# Nanobody substitutions against a Polaromonas antitoxin-domain protein

The target was an antitoxin Xre/MbcA/ParS-like toxin-binding domain-containing protein from an unclassified Polaromonas.

Target sequence: MDSQYDAKFIEDLQEAGLAPMLSPTRYISALGIDAKTLARNAGVPVSAVTKAPDAANIQRYLRNNLRVIKAAYDVSGGDLAKSLHWFRTEPLPMFGQRTAEQMVSAGQVDDVIRLIDSFHAGAAG

Starting nanobody, numbered sequentially: QVQLVESGGGLVQVGGSLRLSCVVSGSDFYYYRVGWYRQAPGKRREMVADINGLPFSNYAGSVKGRFTISRDNAKKTSYLQMNNVKPEDTGVYYCRLSRSRSYWGQGTQVTVSS

Computed backbone of the complex, before any changes:
């Protein structure tokens, strides 16, 4: 399950013939956002999204987003749509009502992962 | 002291709808899983639905598609929306708050009439 998610979802976001490079355009489409939003979240000019998609800061931002999305996917019982919606929209009280997306934009990816991991331990208790 | 108070139970016609509420006090509500359980006369208490703080939810097969669990973290409240109710849904509904240990409410009676 986890390996299938990782391979399939990541492959769908990669540039054709340029793996493992991630496509900002495919990411934008998968999340239902626009280039302006991605650029703002990644801290780059809008033009960089199309003209420098391989830039290290864009690629690092996309990879960090996917880390969080995968962690949510695992806890959701394998529901990608719910995980993407949560990633973008759910305000997190312990983080000042910021979303997971906003936390990653602020460089606080590990804090979000620790939060998600805390819900794994509460199974069937 | 953690306290859970269920409300919203009552008499409902087959095919009808009812909304249960569970108000929680005395806890870091967000970090707890909230569950709804039910017990019919002569039967064991069974899980109906639960939801964590993220929130992600799970349902018993017998209620999937008919019941919806939700939570409002600001109000420290969980809701169970019961639609298209059946006679088998009759019972006492309990709210459960769980993390490392569990807390239970006193229950609210739901009676489905023909």
């Amino acid at each position: 399950m986890d390996s299938q998610y990782d391979a399939k979802f990541i492959e769908d976001l990669q540039e054709a013939g340029l793996a493992p490079m991630l496509s900002p355009t495919r990411y934008i489409s998968a999340l239902g956002i626009d280039a302006k939003t991605l650029a703002r979240n990644a801290g780059v000019p809008v033009s960089a999204v199309t003209k420098a998609p391989d830039a290290a800061n864009i690629q690092r931002y996309l990879r960090n987003n996917l880390r969080v999305i995968k962690a949510a996917y695992d806890v959701s019982g394998g529901d990608l749509a719910k995980s993407l919606h949560w990633f973008r929209t759910e305000p997190l009280p312990m983080f000042g009502q910021r979303t997971a997306e906003q936390m990653v934009s602020a460089g606080q990816v590990d804090d979000v992962i620790r939060l998600i991991d805390s819900f794994h331990a509460g199974a069937a208790g | 002291q953690v306290q859970l108070v269920e409300s919203g139970g009552g008499l409902v016609q087959v095919g009808g709808s009812l909304r249960l509420s569970c108000v929680v006090s005395g806890s870091d509500f967000y970090y707890y899983r909230v569950g709804w359980y039910r017990q019919a006369p002569g039967k064991r208490r069974e899980m109906v639905a639960d939801i964590n703080g993220l929130p992600f939810s799970n349902y018993a097969g017998s209620v999937k598609g008919r019941f919806t669990i939700s939570r409002d973290n600001a109000k420290k409240t969980s809701y169970l929306q019961m639609n298209n109710v059946k006679p088998e849904d009759t019972g006492v509904y309990y709210c459960r708050l769980s993390r490392s240990r569990s807390y239970w409410g006193q229950g609210t009676q739901v009676t489905v009439s023909s």

All structures and binding outcomes here were computed from models of the complex, and none was measured.

## CDR2 and its CDR1 neighbor

The first mutant, G53T, scored below the starting design, which remained the incumbent. The binder's G53 had only grazed target F119, and with threonine there was no reliable pose. A branched side chain may have been too bulky for the spot.

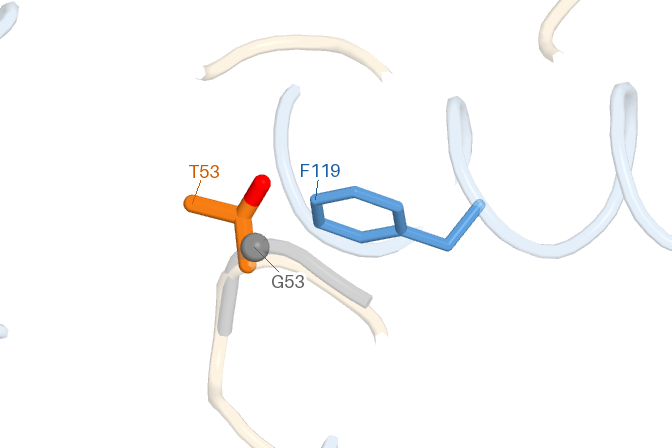
G53T beside target F119, with the old side chain gray, the new one orange and target residues blue. Here and below, any dashes link polar atoms that lie close in one sampled model; the text follows the consensus of the predictions, so the two can differ.

Y31W/L54E/F56Y came out behind in the prediction. Y31 had lightly touched target M94, L115 and F119, while L54 and F56 had packed against a largely nonpolar surface including target V75 and W86. The mutant could not be placed confidently. Burying a glutamate there would be costly, though the three substitutions were not separable.

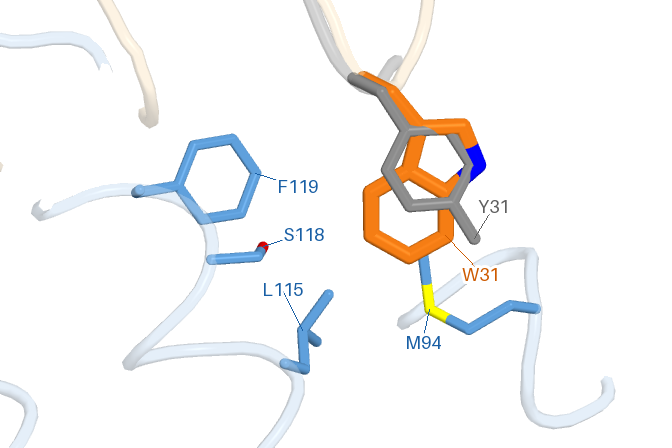
Y31W laid onto the earlier pose, with target M94, L115, S118 and F119.

For Y31R/L54A/F56L, the predicted effect was negative. It put a charge near target M94 and shrank both side chains lying on target W86. Lost hydrophobic packing could explain why no dependable pose emerged.

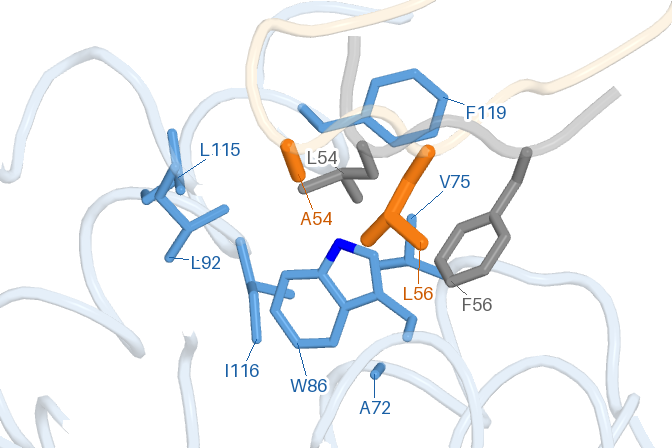
F56L and L54A with target A72, V75, W86, L92, L115, I116 and F119.

With G53M, the modelled interface deteriorated and the pose became uncertain. Methionine is flexible and nonpolar but long, so its result, like threonine's, suggested limited room beside target F119.

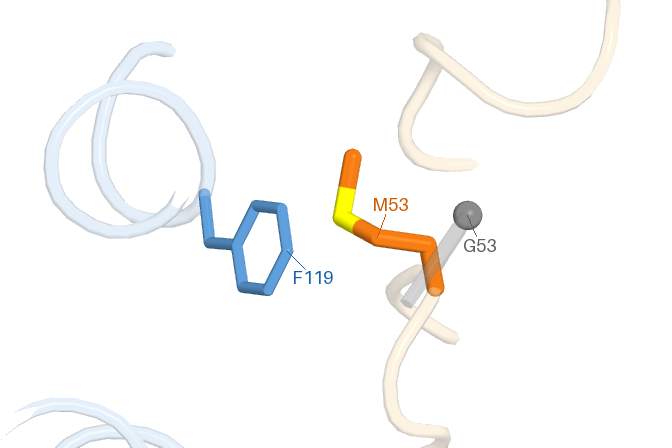
G53M next to target F119.

L54I scored below the incumbent. L54 had packed on target V75, W86 and F119, and its backbone had hydrogen-bonded to W86. Isoleucine, which gave no trustworthy pose, is similarly hydrophobic but branches closer to the backbone, so shape probably mattered.

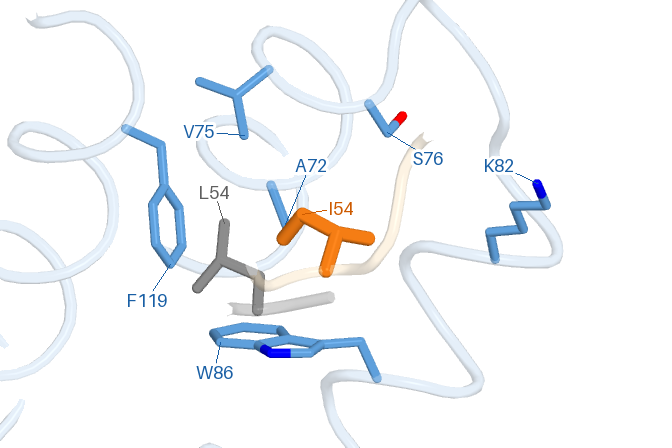
L54I with target A72, V75, S76, K82, W86 and F119.

F56L alone also came out behind in the prediction, without a settled pose. The F56 ring had lain against target A72, V75, S76, K82 and W86, a broad patch that a smaller, nonplanar leucine presumably could not cover.

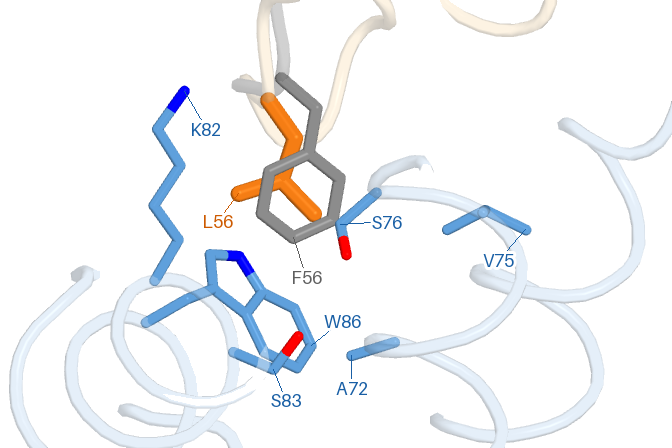
F56L with target A72, V75, S76, K82, S83 and W86.

F56Y scored about level with the incumbent and was not kept. The pose shifted, leaving Y56 on target S76 and G77 and taking the binder's P55 off target E90. Meanwhile, binder Y30 gained a hydrogen bond to target W86 and packing on L92, and binder R33 hydrogen-bonded to the backbone of target F119. These gains may have offset the losses.

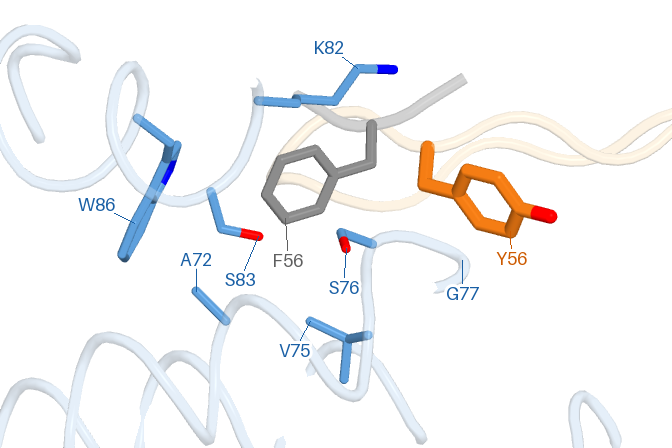
F56Y with target A72, V75, S76, G77, K82, S83 and W86.

## Around target P93, M94 and F119

Y30V/R33K/S100N scored far above the starting design and became the incumbent. Y30 had packed on target P93, M94, L115 and F119, whereas V30 kept only P93 and M94. K33 brushed target F119 and G122 much as arginine had, but no longer A123, and position 100 had no stable contact before or after.

The binder's L54 now reached target I116. A smaller residue 30 may have let CDR2 seat differently, but no substitution was tested alone, so the credit belonged to the set.

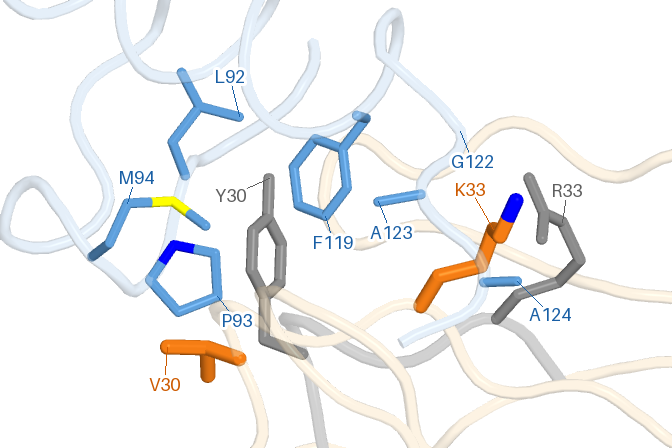
Y30V and R33K with target L92, P93, M94, F119, G122, A123 and A124.

The predicted effect of V30N/L54Y/R101Q was strongly negative, and no credible pose remained. R101 had made no lasting contact, so the other positions were likelier causes. Asparagine brought a polar amide to target P93 and M94, and tyrosine may have overfilled the space L54 occupied among target W86, L115, I116 and F119.

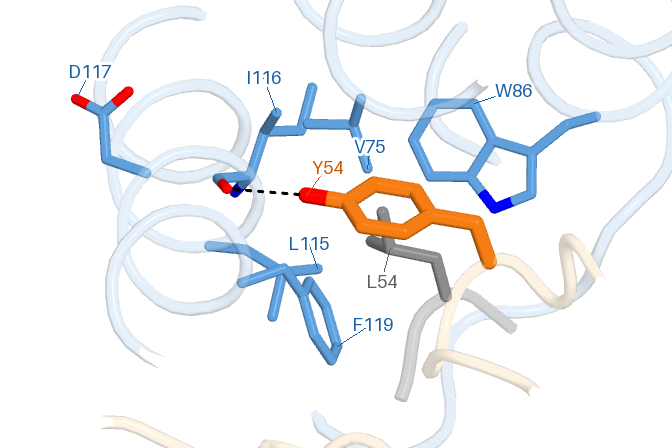
L54Y with target V75, W86, L115, I116, D117 and F119.

With G53A, the modelled interface improved, and this mutant became the incumbent. Glycine had merely skimmed target M94 and F119, but alanine packed against F119. A methyl group seemed to fill a gap too small for threonine or methionine, although those had been tried on the starting design.

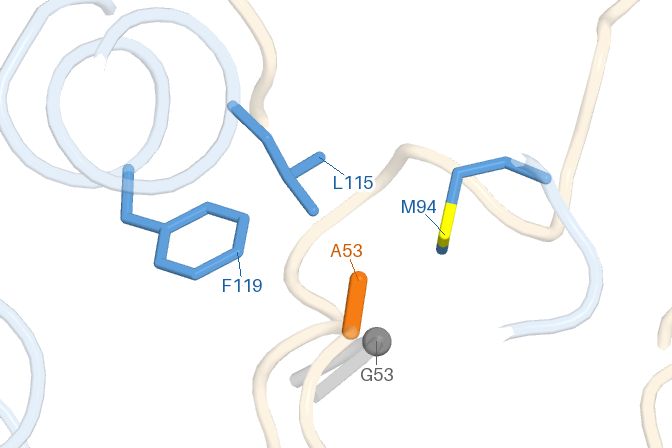
G53A with target M94, L115 and F119.

Y31W/N52L/N100S came out far behind in the prediction. In the incumbent, Y31 packed on target M94, N52 packed on target F119, and N100 shared a backbone-to-backbone hydrogen bond with target S118. The mutant had no confident placement. Serine could in principle retain that bond, so a poor fit at 31 or 52 was plausible but unproven.

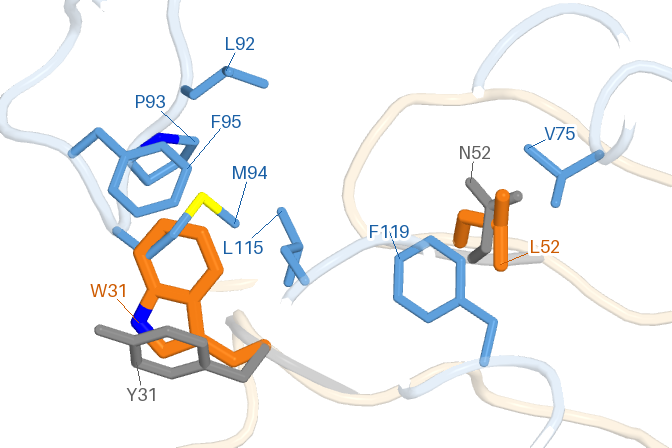
Y31W and N52L laid onto the earlier pose, with target V75, L92, P93, M94, F95, L115 and F119.

## The binder's aromatic positions and the CDR2 tip

Y31F/F56Q/R99Y scored far below the incumbent, with no reliable pose. Y31F preserved the ring that met target M94, and R99 had only grazed target S118. The likeliest cause was F56Q, which offered a polar amide to the patch around target V75 and W86.

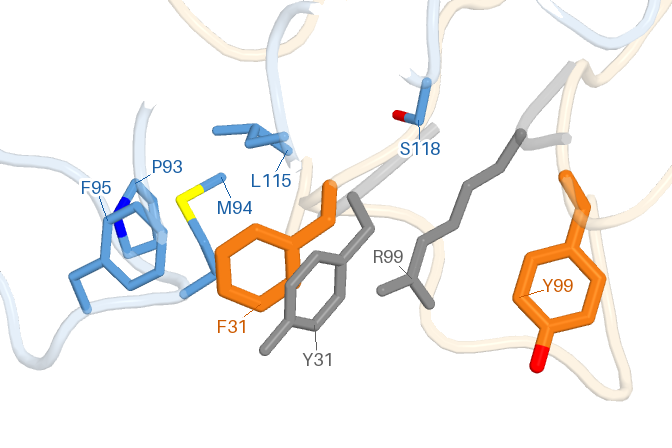
Y31F and R99Y laid onto the earlier pose, with target P93, M94, F95, L115 and S118.

Under Y31D/F56K/R96K, the modelled interface deteriorated sharply and the pose was unresolved. R96 had only lightly touched target G122 and A124. The other substitutions replaced packing rings with charges, beside target M94 and K82 respectively, which could have cost hydrophobic contact and added lysine-lysine repulsion.

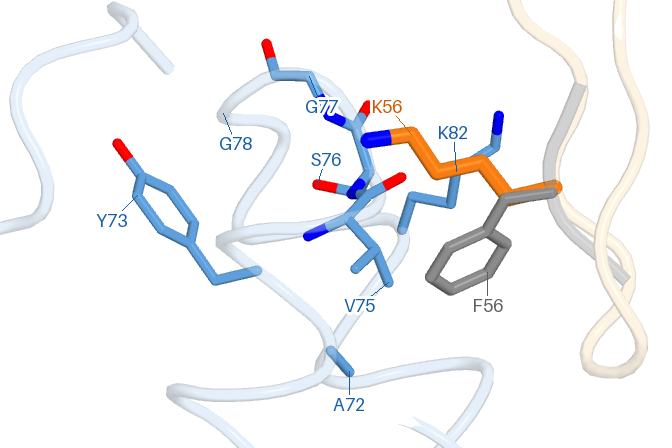
F56K laid onto the earlier pose, with target A72, Y73, V75, S76, G77, G78 and K82.

F56Y, tried again on the current incumbent, had a strongly negative predicted effect. F56 had still occupied its original patch on the target, but this time tyrosine found no convincing alternative pose. Perhaps the earlier rearrangement had depended on binder Y30 and R33, both since replaced. A tolerated substitution need not transfer between backgrounds.

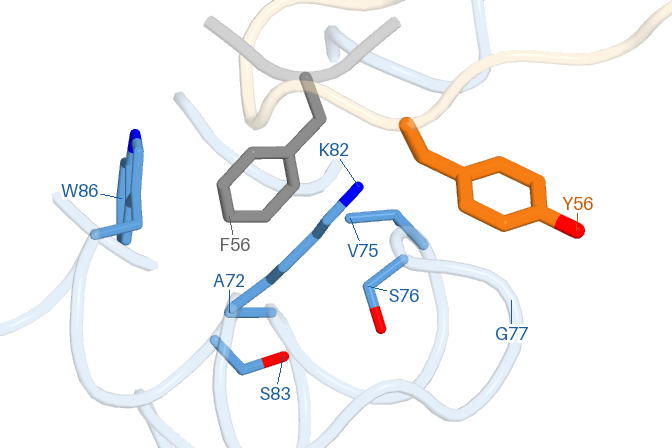
F56Y with target A72, V75, S76, G77, K82, S83 and W86.

N52S/P55Y/S98N came out far behind in the prediction and could not be placed with confidence. Serine shortened the side chain packing on target F119, and tyrosine replaced the proline resting on target E90, possibly loosening the loop. S98 had lacked a stable contact.

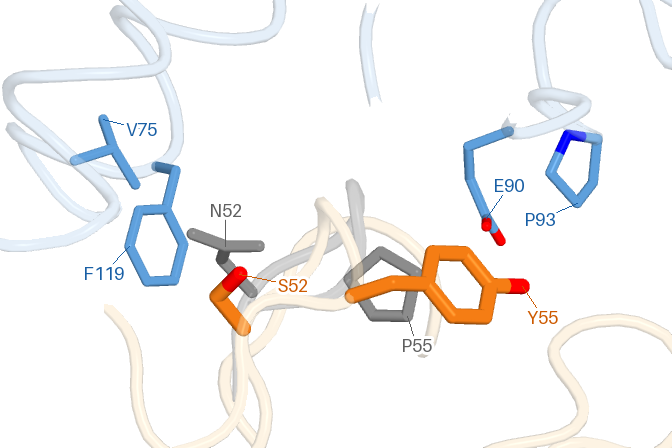
P55Y and N52S with target V75, E90, P93 and F119.

V30F/A53L/F56Y scored far below the incumbent, again without a dependable pose. It enlarged the residues facing target P93, M94 and F119, so crowding was possible. However, F56Y alone had already caused a large drop, leaving the other substitutions' effects unknown.

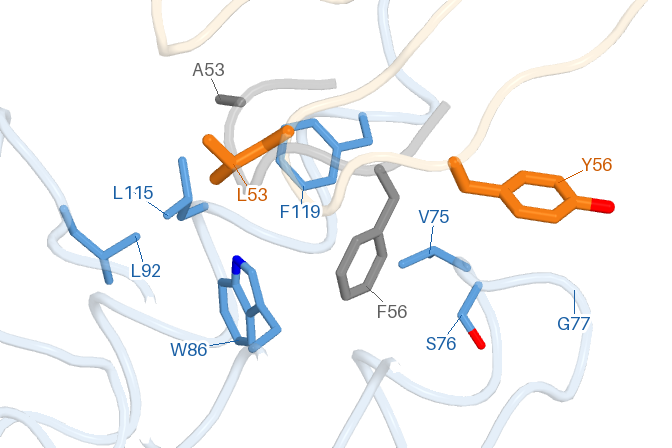
F56Y and A53L with target V75, S76, G77, W86, L92, L115 and F119.

For P55H, the predicted effect was strongly negative and the pose uncertain. Histidine might have paired with target E90, on which P55 had packed. Proline, however, restricts the backbone, and may have held binder L54 and F56 in position.

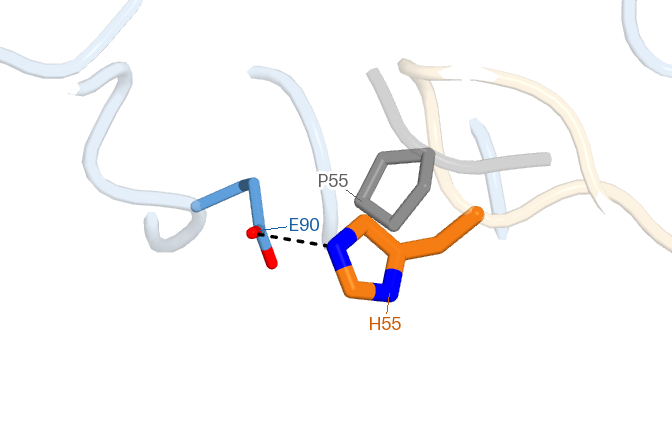
P55H beside target E90.

## What the target favors in a binder

The best design carried Y30V/R33K/G53A/S100N. It scored far above the start, with a moderately confident predicted interface.

Final nanobody: QVQLVESGGGLVQVGGSLRLSCVVSGSDFVYYKVGWYRQAPGKRREMVADINALPFSNYAGSVKGRFTISRDNAKKTSYLQMNNVKPEDTGVYYCRLSRNRSYWGQGTQVTVSS

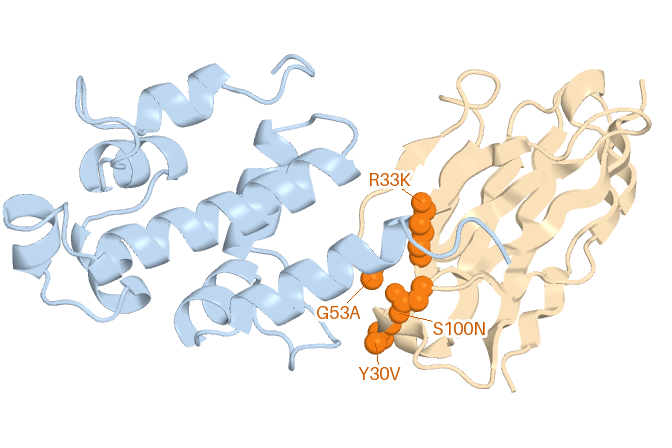
The whole final complex, with the target pale blue, the binder pale orange and side chains that differ from the start as orange spheres.

The predictions favored a closely fitted CDR2 as the core of the interface. That meant leucine at 54 against target W86, I116 and F119, with its backbone hydrogen-bonded to W86, and phenylalanine at 56 across target A72, V75, S76, K82 and W86. Proline was preferred at 55, beside target E90, and alanine at 53, against target F119.

The support for the surrounding positions was less direct, because they changed only in groups. The best model had compact, nonpolar V30 on target P93 and M94, aromatic Y31 on M94, K33 and N52 on target F119, and the N100 backbone bonded to target S118.

The predictions argued against anything larger than alanine at 53, losing the proline at 55, and charged or polar replacements at 54 and 56. Even the conservative L54I, F56L and, in the improved background, F56Y were disfavored, suggesting that this surface required the matching shape as well as hydrophobicity.